# Changes to a minibinder against a Clupeocephala protein-serine/threonine kinase

Target sequence, possibly one domain of the kinase: MKLFICLLKDVTHKIEYYSRFSPSPMSIKQFLDFGRENACEKTSYMFLRKELAVRLANTMREVTLLPDSLQIQPSVKLVESWYSQSFEELLKFEKRSPEDPHTLNDFLEMLIKIRNRHNDVVPTMAQGVIEYKEKFGFDPFISSNVQYFLDRFYTNRISFRMLINQHSETPRNHVM

Starting binder, 65 residues: MDELRRIIRLIKRILRRIEKNGNKEYIEDLKKFVDELEEQGEGDDVDYIAFSLLKQVIFFLLRRR

Structure prediction before any mutation:
């Protein structure tokens, strides 16, 4: 399935469908290579408004699969609130045409806001695990699930940041 | 940059907490590794190493007791 050109019309069902699968490193590499070779702001916009929504949705779903005692921790709720706000902001672009004179600039401004909002995501999620440990103590059944979650969360965090940075670099390098 | 510094501070804080109850030799090795990471400063591989180390100390903290 081609991530660049497949803009699915039934977004809610397709986002749910894609959230059941881990994004592959090959898909990330393909996009990064595409950006280097075909530095077009409109093409990047069309790809990212879908891809970033998928990645945010996947992470938010994985948080809901954590034990309830971990989900309720203040720092976990804080991270969840950042992702929720970013997801809602991103969805506002779902049907906006790149030919509209304001769309590309508004999208870039939103991505910068998201990047700044998420500046502390990694240590804040770690703090949530610490808050859990302090409140509920030792729980031998939680460690494997938390380790699996953190591996995926940190990997997705890194790739998400890379995608935003690549887009931010592309539009500003064009001669106008 | 700010995230990396906050990660390193958090790792150091966790290490101090588990030092009281943990294997002193292992924890000293981790402290030396954290110091090396902090001295290297910013770099592409530094972020990945810092995330991995934070995960390891969290996992150690969770399994204690």

The site is a mostly helical surface where the target's V122, P123, A126, I130, Y154 and I158 form a largely nonpolar patch, accompanied by the charged D120, E134, D151, R157 and R161. The binder meets it with helices 1 and 3. Residues numbered above 100 are the target's; the rest are the binder's unless stated.

Nothing here is measured in a lab: structures and outcomes alike are computed. Each step is compared with the baseline, the best design so far.

## Step 1: K55D

Under K55D, predicted binding is far worse. K55, on helix 3, forms a salt bridge with the target's D151. Aspartate would put two negative charges together, which likely explains why the variant cannot be placed reliably on the target. K55 stays.

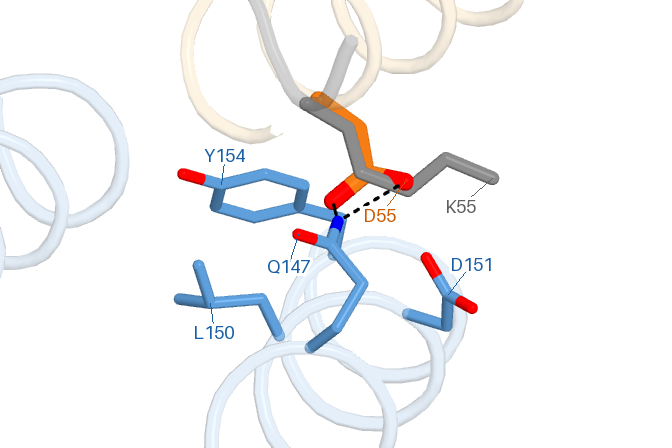
K55D near target D151 and Y154, with the old side chain gray, the new one orange and target residues blue. Only one of the repeated predictions is pictured each time, with dashes for its possible hydrogen bonds; only those that persist from model to model count as bonds in the text.

## Step 2: E3L and L10E

The expected effect of E3L with L10E on affinity is strongly detrimental. On helix 1, E3 pairs with the target's R157 and R161, while L10 lies against P123 and I130. The changes remove a charge from a polar setting and add one to a nonpolar setting. Either could explain the lack of a dependable binding mode, and both are dropped.

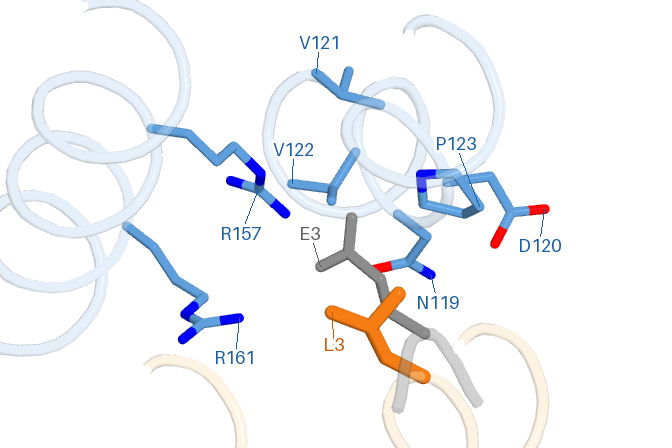
E3L, overlaid on the earlier pose, near target V122, R157 and R161.

## Step 3: R6E and L54F

Predicted affinity falls sharply following R6E and L54F. R6 on helix 1 forms a salt bridge with the target's D120, and L54 on helix 3 rests against A126. Glutamate may repel D120, or phenylalanine may crowd the interface, but the modelled complex is too uncertain to tell. Neither is kept.

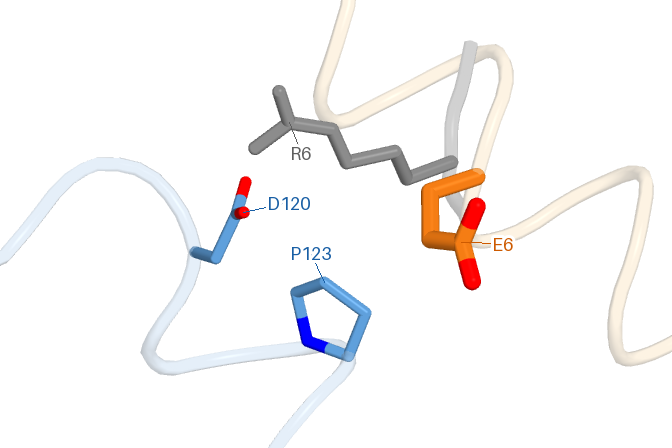
R6E, overlaid on the earlier pose, beside target D120 and P123.

## Step 4: F51V and I58L

Following F51V and I58L, the binder is predicted to hold the target much more tightly. Both helix 3 positions keep their partners: V122, Y154 and I158 for position 51, and A126, V129 and L150 for position 58. F59 gains contact with L150 and D151, and L62 with Y132, although E3 and D47 lose their salt bridges to R161, and R13 its hydrogen bond to Q127.

A smaller side chain and a differently branched one may let the helix seat better, but their contributions cannot be separated. This becomes the baseline.

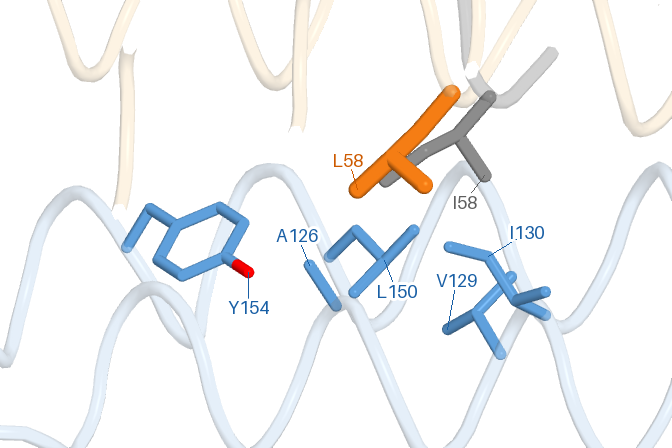
I58L among target A126, V129, I130, L150 and Y154.

## Step 5: L10F

Under L10F, predicted binding is better. Leucine touches the target's P123 and I130, whereas phenylalanine covers P123, A126 and Q127. The broad ring plausibly fits this stretch of helix better. E3 and D47 also recover their salt bridges to R161, though E3 gives up a hydrogen bond to the V122 backbone. L10F joins the baseline.

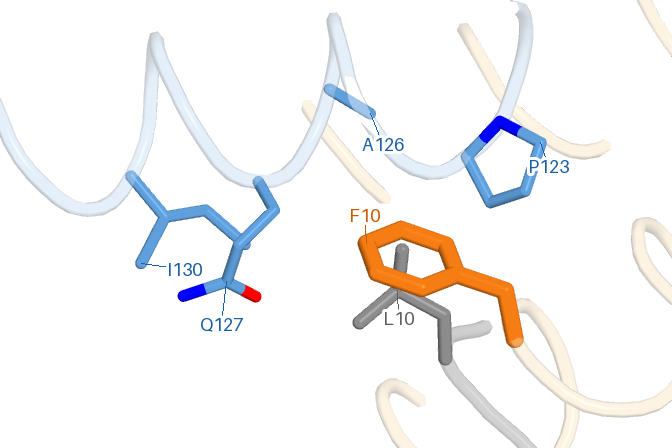
L10F beside target P123, A126, Q127 and I130.

## Step 6: V51F and L54Q

V51F with L54Q has a detrimental effect on computed affinity. The restored phenylalanine keeps valine's partners and adds the target's R157. Position 54, which now lies against Y154, gains a hydrogen bond to it as glutamine. Extra contacts thus bring no benefit, perhaps because of crowding at 51 or the cost of burying an amide at 54. The baseline stands.

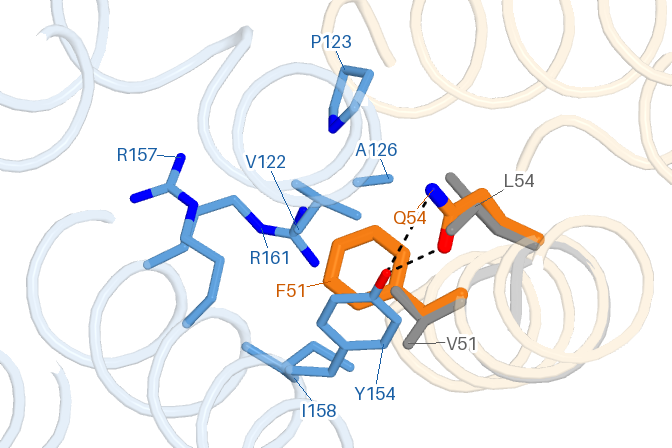
V51F and L54Q near target V122, Y154, R157 and I158.

## Step 7: R17W and D44Q

With R17W and D44Q, modelled affinity decreases greatly. On helix 1, tryptophan still touches the target's E134 but cannot reproduce arginine's salt bridge. On helix 3, glutamine loses aspartate's contact with M162, and the L54 contact with Y154 also disappears. The missing charge pair is a plausible cause, though it is not tested alone. Both changes are discarded.

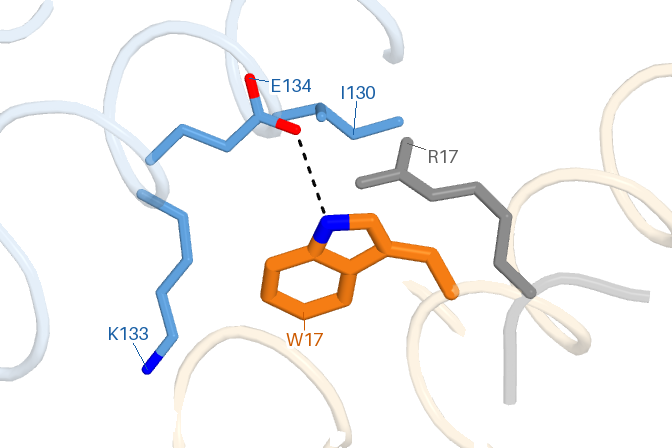
R17W near target I130, K133 and E134.

## Step 8: Y48W and K55H

Following Y48W and K55H, the binder is expected to bind less tightly. Tryptophan, on helix 3, keeps tyrosine's contacts with the target's I158 and M162 and adds T155. Histidine touches Q147, L150 and D151, but lysine's salt bridge to D151 is gone. A shorter, mostly neutral side chain may be a poor partner for that aspartate. The pair is not kept.

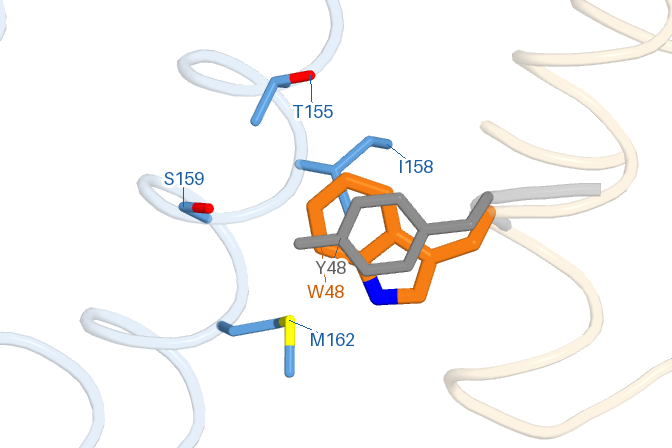
Y48W beside target T155, I158, S159 and M162.

## Step 9: R63K and R65Q

Under R63K and R65Q, predicted binding is essentially unaffected. R63, late in helix 3, hydrogen-bonds to the target's S143 and Q147, while lysine only grazes S143. In the terminal loop, glutamine makes fuller contact with K133 than arginine does. Either these contacts matter little or the loss and gain cancel. Both arginines stay.

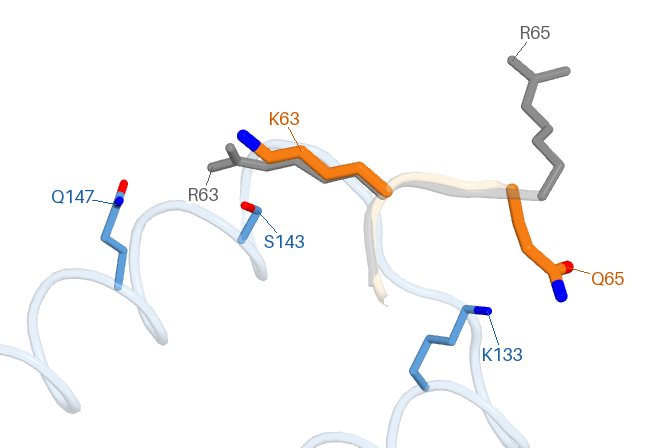
R63K and R65Q near target K133, S143 and Q147.

## Step 10: Y48W

No real effect on affinity is expected from Y48W alone. The larger ring again adds the target's T155 to I158 and M162, without evident benefit. This points to K55H as the likely source of the decline in step 8. Y48 remains.

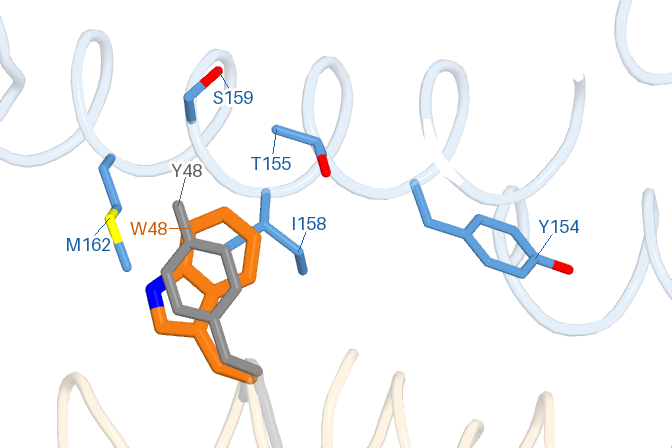
Y48W near target Y154, T155, I158 and M162.

## Step 11: E3Y and F10N

Relative to the baseline, predicted affinity drops steeply following E3Y and F10N. Tyrosine cannot form glutamate's salt bridges with the target's R157 and R161, and the small, polar asparagine is a poor substitute for the ring over P123 and A126. As in step 2, no trustworthy complex emerges, and the two positions cannot be judged separately. Neither change carries forward.

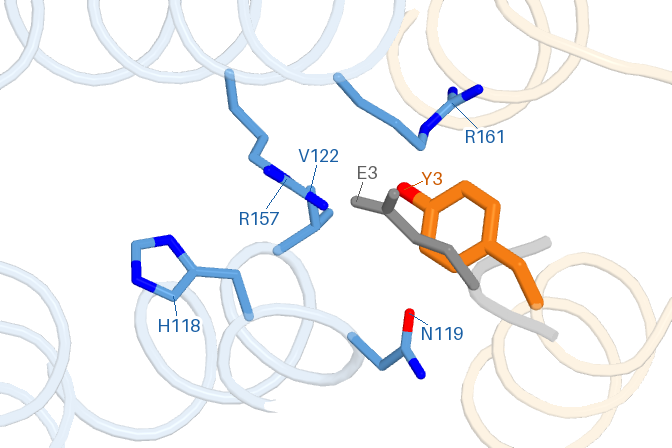
E3Y, overlaid on the earlier pose, near target N119, R157 and R161.

## Step 12: K55A and F59N

Following K55A and F59N, the binder is predicted to bind far less tightly. Alanine loses the salt bridge and only brushes the target's L150, D151 and Y154. F59, on helix 3, reaches F138, V146, Q147 and L150, of which asparagine keeps just Q147. Losing a charge pair and a nonpolar cluster together probably loosens the helix. The baseline is unchanged.

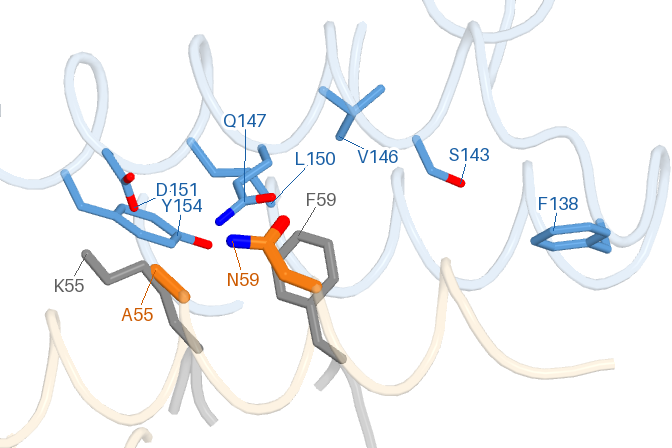
K55A and F59N near target F138, V146, Q147, L150 and D151.

## Step 13: D47S and L54A

Under D47S and L54A, computed binding is much worse. On helix 3, serine reduces the salt bridge with the target's R161 to a hydrogen bond. Alanine gives up leucine's contact with Y154 and scarcely reaches V122. Weaker charge attraction, a gap at position 54, or both could be responsible. D47 and L54 stay.

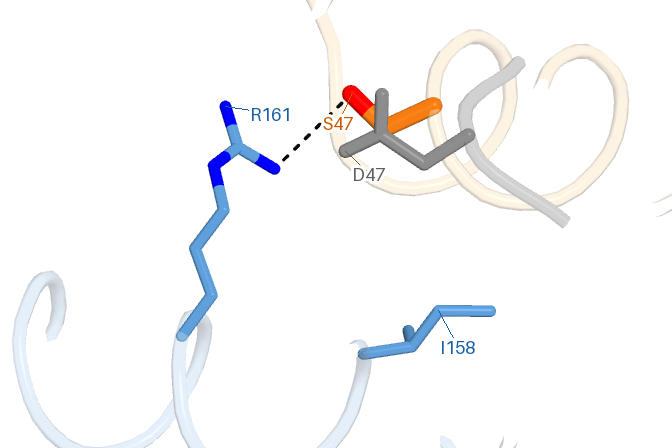
D47S beside target I158 and R161.

## Step 14: D44V

D44V has no appreciable effect on predicted affinity. Valine keeps the contact with the target's M162 and adds one with the target's I28. Position 44 apparently needs no charge, which makes R17W the likelier cause in step 7, although glutamine may behave differently from valine. D44 is retained.

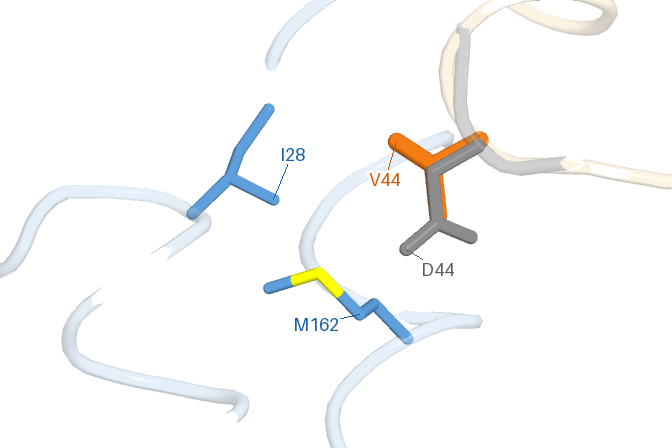
D44V beside target I28 and M162.

## Step 15: F59L and R63F

Expected affinity decreases following F59L and R63F. Leucine, although nonpolar, keeps only the target's Q147 out of F59's partners. Phenylalanine at 63 touches S143 but forms none of arginine's hydrogen bonds. Since those bonds are also lost in step 9 at no net cost, the missing ring at 59 is the more probable cause. Neither change is adopted.

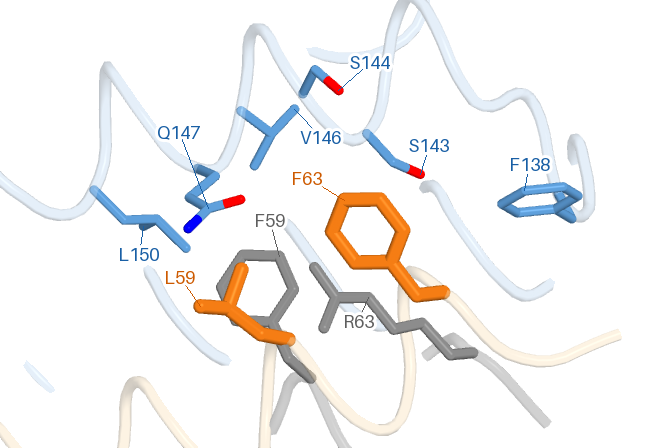
F59L and R63F near target F138, S143, V146, Q147 and L150.

## The resulting design

The best design overall is the one from step 5, carrying L10F, F51V and I58L. Its modelled interface is confident, and its predicted binding is far better than the starting binder's.

Final sequence: MDELRRIIRFIKRILRRIEKNGNKEYIEDLKKFVDELEEQGEGDDVDYIAVSLLKQVLFFLLRRR

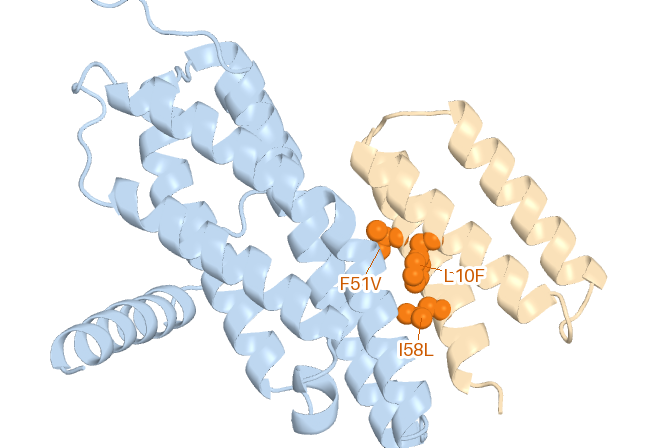
The final complex, with the target pale blue, the binder pale orange and the changed side chains as orange spheres.

## What this target wants

The predictions favor a nonpolar core in which shape matters more than bulk. On helix 1, that means phenylalanine at binder position 10, over the target's P123 and A126. On helix 3, they favor V51 against V122, Y154 and I158, together with L58 against A126 and I130. They also support keeping L54 against Y154 and a ring at 59 that reaches F138, V146 and L150.

Around this core, they favor complementary charges, most clearly the binder's K55 opposite the target's D151. The pairings of E3 with R157 and R161, D47 with R161, R6 with D120 and R17 with E134 also look worth keeping, though each is disturbed only alongside another change. Positions 44 and 48 tolerate valine and tryptophan respectively, and R63K with R65Q is about neutral.

The predictions argue against placing like charges together, making core positions polar, or adding bulk merely to gain contacts.